The target was an archaeal protein containing a muconolactone isomerase domain, and the sequence used may represent just one domain of it.

Target sequence: MLYLVIDRVRINFEPTDVSLAQLKMLAQTFKMYEDYKAAGKLKAAYAFADTPGGISIWDVENNEELQRILFLLPSMPFMEREVKPLTSMESVNSIVHELTEIVKSMPSKPSV

Starting minibinder, 64 residues: MATFEDLQEVSKNPPVAPAFQPMLSEYMQNGDDDPEALYQEFKASLSEEDKAKFEILYRYFFED

Predicted starting complex, target first:
């Protein structure tokens, strides 16, 4: 199953508030990302060009596996996170086809 | 020391290792804390099974 994860650093992330410990744990988060990419579970990761944070796309078995991975990330305590489940464009196309057939069958719609 | 396979094995059981996230939060909030001292402090009250899991997580994230 595919998931989009959006991570943003908390609003008060100022240079005077950044510790060496926080930077070290961010680096370990990136090490964990490389390991999951090699295992085929992290499909993509991109940083925001203008602000601290980024997105990642995960292909994992279920919600529980995603939760276990994300809760292990050392960056979790200072990130705001949003998770969005994804579906395939094939699934969307199938829905559009079904809706098209329904609309074609409606009594007020002219047939060609 | 600790491998990615070790990490995956210990992460299979919810919840994620007791005390590990609280220890990380303390370490990152205080900046000057000795990670080994925090590790021993947070490990002290865990069961032997949870200590083993906690040790693997610590080694993966804190040891080169």
């Amino acid at each position: 199953m595919l998931y989009l994860v959006i991570d943003r650093v908390r609003i008060n992330f100022e240079p005077t508030d950044v510790s060496l410990a926080q930077l070290k744990m961010l680096a370990q988060t990136f090490k964990m990302y490389e390991d999951y990419k090699a295992a085929g579970k992290l499909k993509a990761a991109y940083a925001f060009a203008d602000t601290p944070g980024g997105i990642s796309i995960w292909d994992v078995e279920n919600n529980e596996e995603l939760q276990r991975i994300l809760f292990l990330l050392p960056s979790m305590p200072f990130m705001e996170r949003e998770v969005k489940p994804l579906t395939s464009m094939e699934s969307v196309n199938s829905i559009v086809h079904e809706l098209t057939e329904i609309v074609k069958s409606m009594p007020s719609k002219p047939s060609v | 020391m600790a491998t990615f396979e070790d990490l995956q094995e210990v992460s299979k059981n919810p919840p994620v290792a007791p005390a590990f996230q609280p220890m990380l939060s303390e370490y990152m909030q205080n900046g000057d804390d000795d990670p080994e001292a925090l590790y021993q402090e947070f490990k002290a009250s865990l069961s032997e099974e949870d200590k083993a899991k906690f040790e693997i997580l610590y080694r993966y994230f804190f040891e080169d």

The site on the target was mostly helical and drew on two stretches, S19 to K41 and E65 to F78. It mixed nonpolar residues such as M25, M32, F71, L72 and P74 with charged ones such as D35, K41 and R68. All structures, and all verdicts on whether binding rose, fell or held steady, came from computation rather than measurement. Below, residues belong to the binder unless assigned to the target, and the working design means the best one so far.

The first design combined F4E in helix 1 with L57M in helix 4 and ranked lower than the start. F4 had rested against target D35, Y36 and A39, and L57 against target L72. The variant could not be placed reliably. Glutamate may have been repelled by target D35, though either replacement could have been responsible.

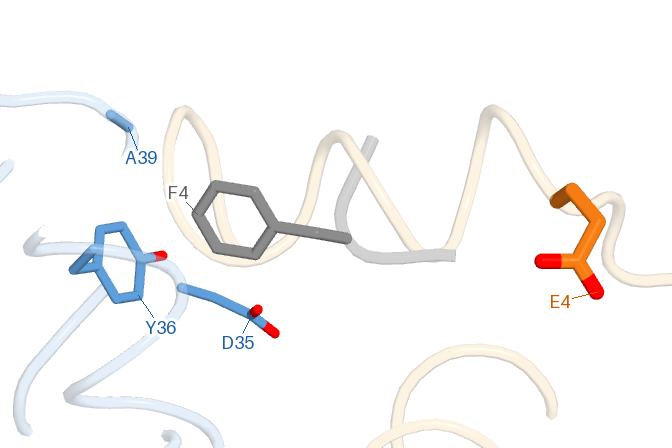
F4E is laid onto the earlier pose, with the old side chain gray, the new one orange and target D35, Y36 and A39 blue. Each close-up shows one of several predicted models, with close polar atoms joined by dashes; some don't hold up in repeat predictions, and the text doesn't count them.

L24D in helix 2 and F62M in helix 4 together scored below the start. L24 had touched target P74, and F62 target M25. No clear binding mode emerged, plausibly because a charge suited the proline surface poorly or because methionine lacked the ring's broad face.

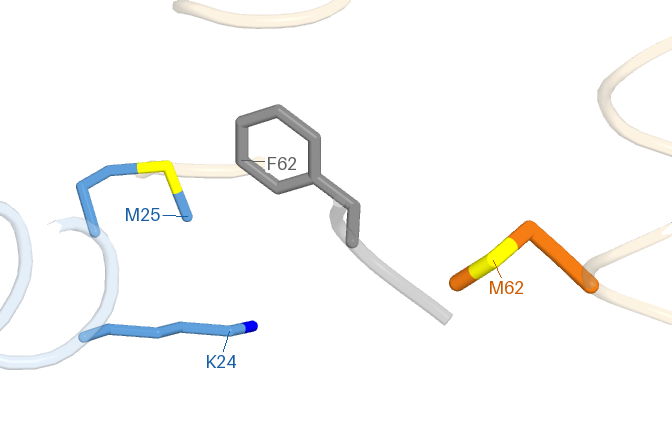
F62M is overlaid on the earlier pose beside target K24 and M25.

The replacements F4L and D6E in helix 1, with S25I in helix 2, were computed to be favorable and gave the new working design. L4 kept target D35 and Y36 but no longer reached A39, while position 6 had no lasting contact in either form. I25 settled against target P77, which serine had only grazed. Elsewhere, Q8 met target Y36, Y60 exchanged target K31 for M32, and target R68 lost P14 and touched S11 without the earlier hydrogen bond. Better nonpolar coverage of the proline is a reasonable explanation, but its share was not isolated.

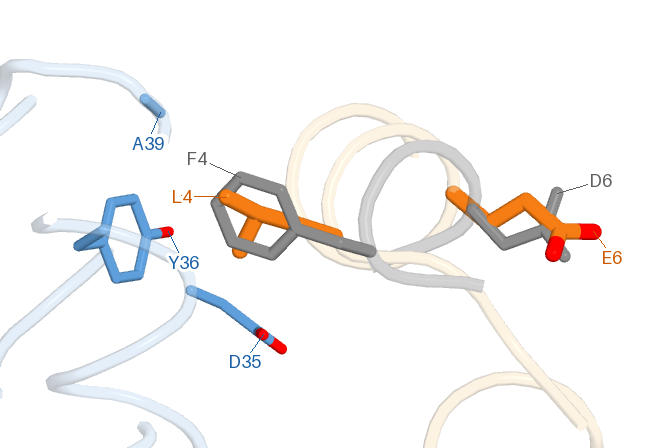
F4L and D6E are shown with target D35, Y36 and A39.

With L7A in helix 1 and F54L and F61Y in helix 4, the modelled interface deteriorated sharply. L7 had contacted target L72, F61 had lain among target M32, L72 and P74, and F54 had no steady partner on the target. The new arrangement was uncertain, so lost contact could not be distinguished from disturbed packing within the binder.

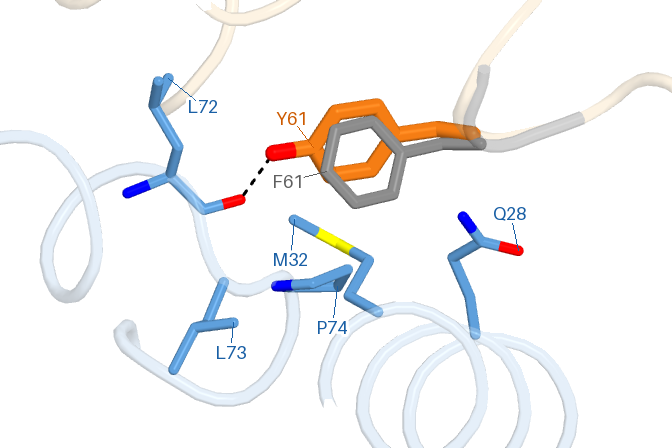
F61Y appears among target Q28, M32, L72, L73 and P74.

Q21N alone, in helix 2, ranked lower than the working design. Q21 had formed a hydrogen bond to the backbone of target F71, whereas the variant found no dependable position. Asparagine carries the same amide on a chain one carbon shorter, which suggests that reach mattered.

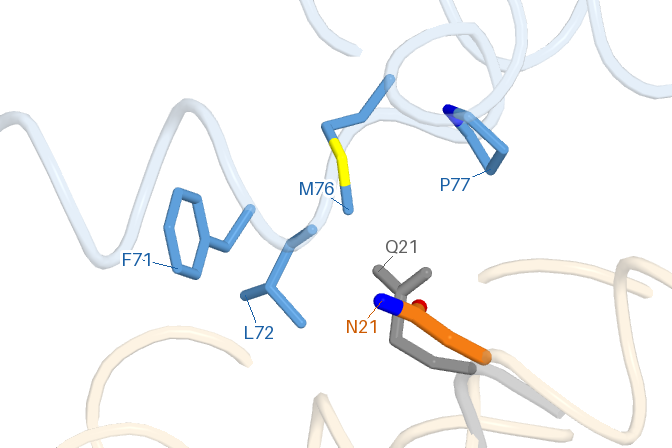
Q21N is shown near target F71, L72, M76 and P77.

A design pairing L4S with F61Q scored far below the working design. Polar side chains replaced both the leucine beside target Y36 and the ring among target M32, L72 and P74. The complex was poorly defined, probably through loss of nonpolar surface at one or both patches.

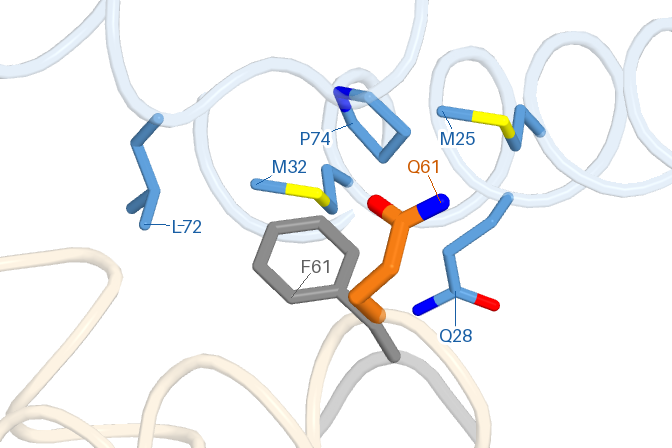
F61Q is drawn with target M25, Q28, M32, L72 and P74.

V16I and Q21E, both in helix 2, were computed to be strongly unfavorable. V16 had no persistent contact in the working design, while Q21 had bonded to the backbone of target F71. Glutamate cannot ordinarily donate a hydrogen bond to a backbone carbonyl, a possible cause that the uncertain model could not confirm.

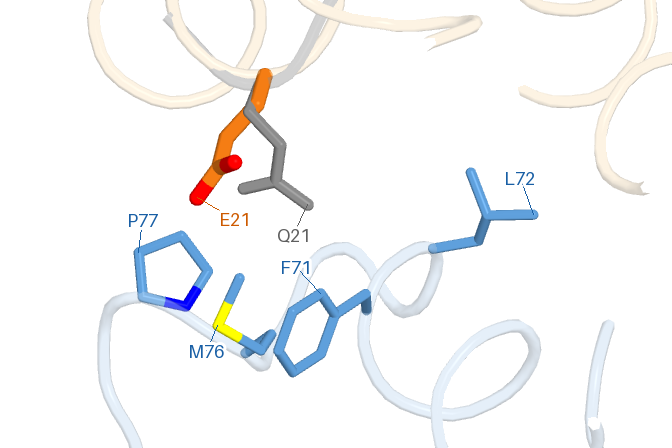
Q21E appears beside target F71, L72, M76 and P77.

Combining L7V, L24M and the loop replacement G31Y gave a design that ranked lower. The leucines had met target L72 and P74, respectively, and G31 had skimmed target S19 and A21. Without a trustworthy placement, valine's shorter reach, methionine's flexibility and a crowded loop all remained possible causes.

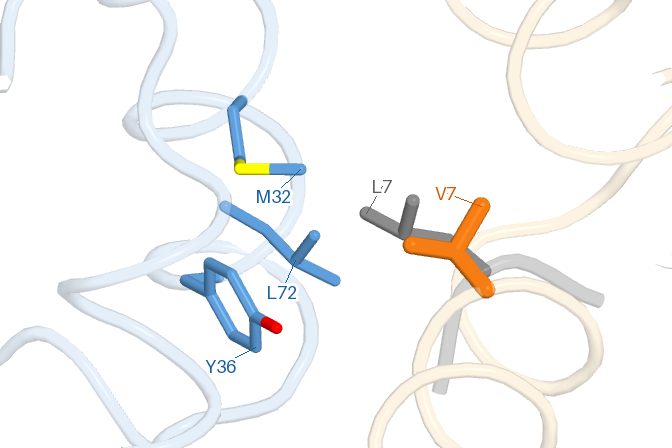
L7V is shown with target M32, Y36 and L72.

Q8E in helix 1 scored about level with the working design and was not kept. Glutamate preserved the contact with target Y36, adding a hydrogen bond to it and a salt bridge to target K41. However, it also lay near the like charge of target E65, and F61 lost target L72. These gains and costs may have cancelled, so a salt bridge is best judged together with its neighbours.

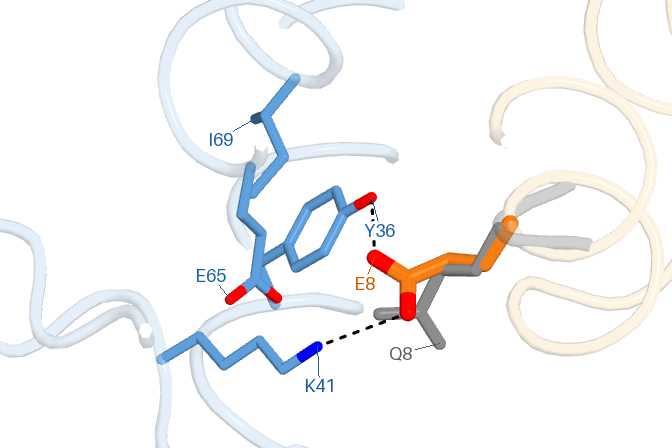
Q8E is drawn among target Y36, K41, E65 and I69.

When L4A was joined with L24Y, the modelled interface deteriorated. Alanine removed most of the side chain that had met target D35 and Y36, while tyrosine added bulk where leucine had met target P74. Either could have spoiled the fit, but the new contacts were unresolved.

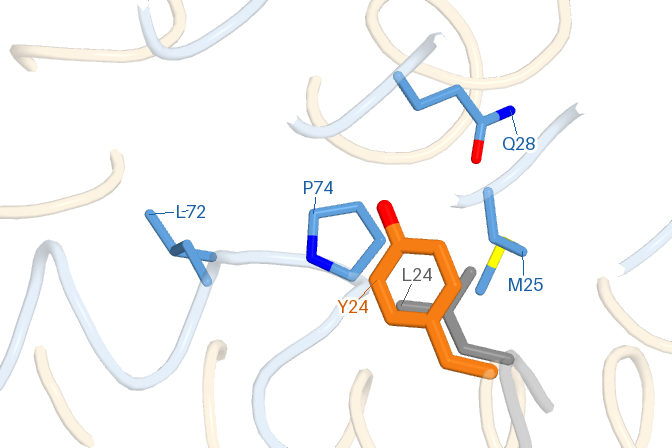
L24Y appears with target M25, Q28, L72 and P74.

L24Y, I25V and F61Y together ranked far lower. The original side chains had all gathered around target L72 to P77, with F61 also reaching target M32. No convincing complex formed. Enlarging two residues beside target P74 may have crowded it, and valine offered less surface to target P77.

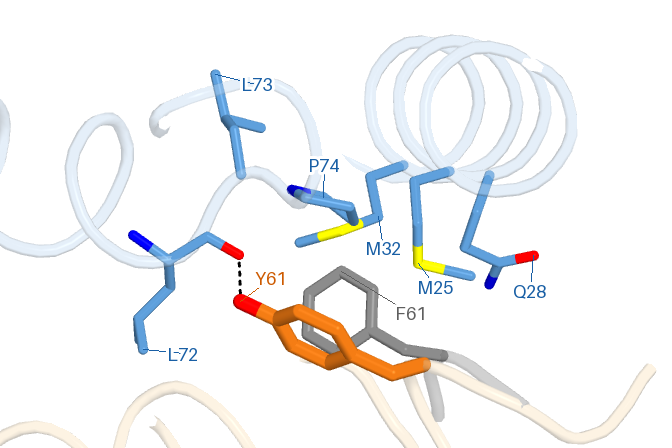
F61Y is shown beside target M25, Q28, M32, L72, L73 and P74.

P18Q in helix 2, paired with F61Y, scored far above the working design and took its place. Y61 retained target M32 and P74, added target Q28, and hydrogen-bonded to the backbone of target L72. Q18 only brushed target F71, where proline had made no steady contact, but A17 and Q21 now leaned on that ring. L7 lost target L72, and S11 loosened from target R68. Tyrosine's hydroxyl plausibly added a polar anchor, and removing proline may have let helix 2 adjust. Since F61Y had also appeared in two much poorer designs, any benefit seemed to depend on its companions.

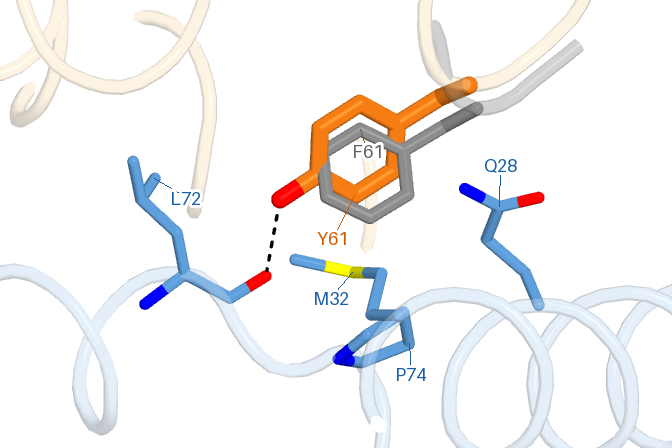
F61Y is drawn with target Q28, M32, L72 and P74.

L4F and K12L in helix 1, with D32P in a loop, were computed to be highly unfavorable. F4 regained target A39, position 12 moved from target R68 to L72, and position 32 remained without a steady partner. L7 and V10 gained backbone hydrogen bonds with target R68, but Q21 lost its bond to target F71 and M28 left target P74. Gains along helix 1 may have come at the expense of more valuable contacts on helix 2.

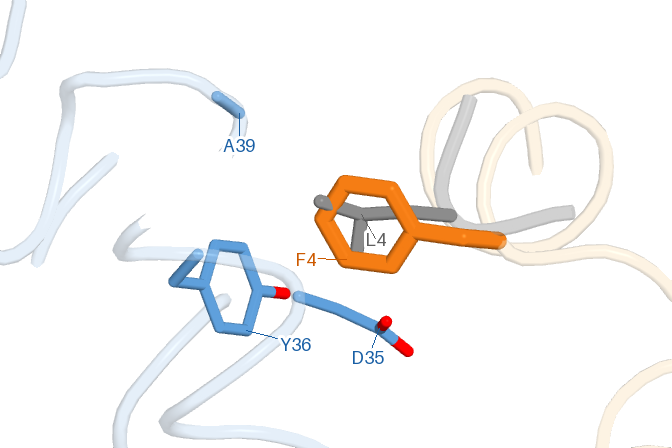
L4F appears beside target D35, Y36 and A39.

The single replacement A17F in helix 2 ranked lower. Alanine had fitted against target F71, whereas phenylalanine met target L72. L7 and S11 regained contacts, but Q21 no longer lay against target F71, M28 against target Q22, or Y61 against target Q28. The larger side chain apparently shifted how the binder sat.

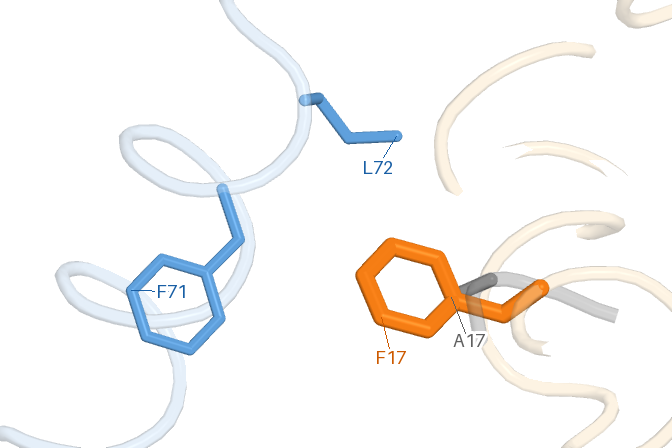
A17F is shown with target F71 and L72.

With S11D alone in helix 1, the modelled interface deteriorated greatly. Serine had made only glancing contact with target R68 and L72, and the variant had no reliable orientation. Despite the nearby arginine, stripping water from a carboxylate beside leucine may have been too costly.

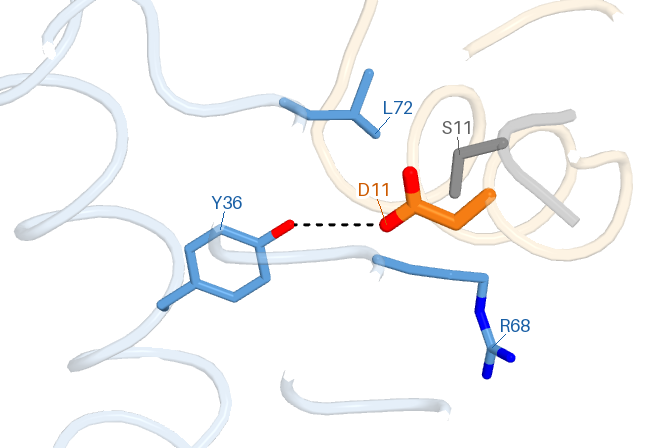
S11D is drawn near target Y36, R68 and L72.

A17R, together with Y60P and F62W in helix 4, scored far below the working design. A17 had adjoined target F71, F62 had touched target M25, and Y60 had covered target M32 while hydrogen-bonding to target D35. The new geometry was unclear. Proline could not supply that bond and tends to disrupt helices, although added bulk at the other positions may also have hurt.

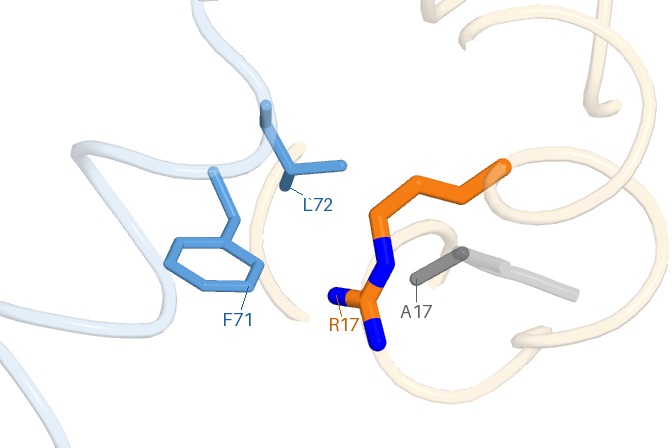
A17R appears next to target F71 and L72.

A design carrying S11D with the helix 2 replacements I25M and M28F ranked far lower. I25 had met target P77, and M28 had nestled among target Q22, M25, P74 and F78. No secure placement was found. A rigid ring might fit there less readily than methionine, but S11D alone had already caused a large decline.

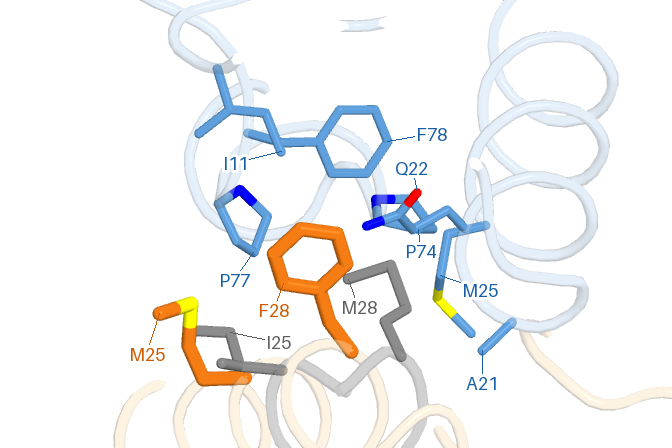
M28F and I25M are shown with target Q22, M25, P74, P77, F78 and their neighbours.

M1G, at the binder's amino terminus, was computed to be favorable and entered the working design. Neither methionine nor glycine held a steady contact with the target, so the contacts did not explain the gain.

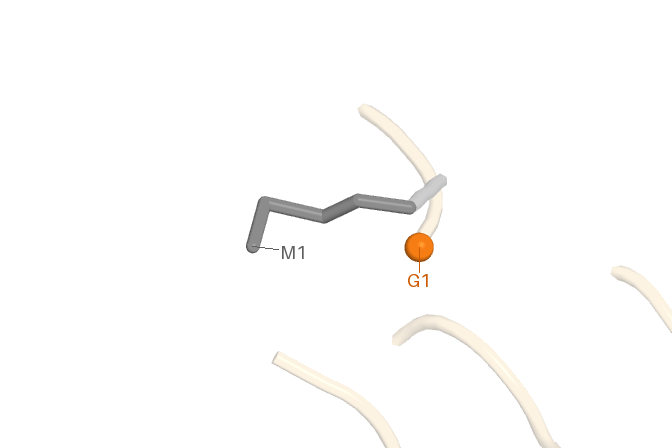
M1G is shown with no target residue close enough to draw.

Y60H with F62K scored far below the working design. Y60 had engaged target M32 and D35, and F62 target M25, but the variant's contacts could not be established. Histidine may have been too short to reach the aspartate, and lysine put a charge where a ring had met a nonpolar surface.

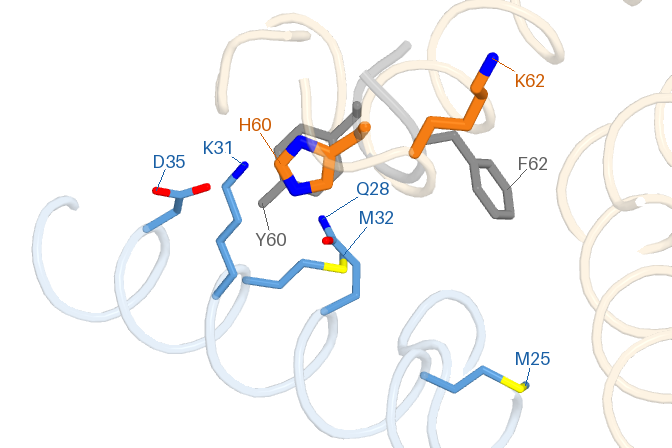
Y60H and F62K appear with target M25, Q28, K31, M32 and D35.

The best design overall carried M1G, F4L, D6E, P18Q, S25I and F61Y. It ranked far higher than the start, and its interface was predicted with confidence.

Final sequence: GATLEELQEVSKNPPVAQAFQPMLIEYMQNGDDDPEALYQEFKASLSEEDKAKFEILYRYYFED

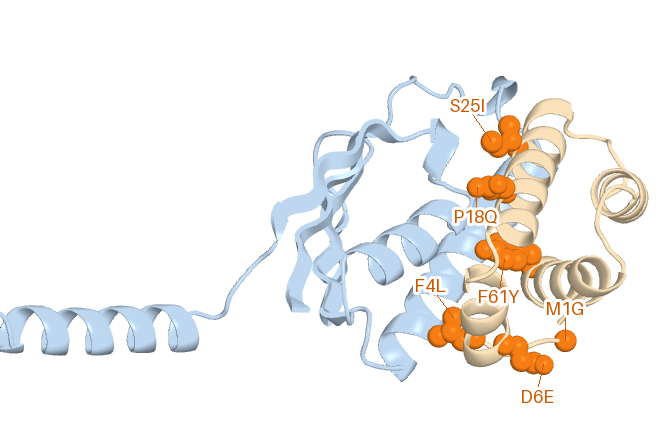
The whole final complex is shown with the target pale blue, the binder pale orange and side chains that differ from the start as orange spheres.

For this target, the predictions favored a largely nonpolar face secured by well-placed hydrogen bonds. On helix 2, that meant a small A17 against target F71, a Q21 long enough to bond to that residue's backbone, I25 on target P77, Y27 on target A21 and M25, and a flexible M28 among target Q22, M25, P74 and F78. On helix 4, it meant aromatic side chains: Y60 spanning target M32 and D35, Y61 lying against target Q28, M32 and P74 while bonding to the backbone of target L72, and F62 on target M25. Helix 1 supplied a nonpolar L4 by target Y36, a polar Q8 bonding to target K41 and E65, and K12 alongside target R68.

The clearest things to avoid, each tested alone, were a bulky ring at position 17, a shorter amide at 21 and aspartate at 11. Less directly, the predictions also disfavored combinations that put small or polar residues at 4, replaced L24, or gave up the large aromatic side chains at 60 to 62.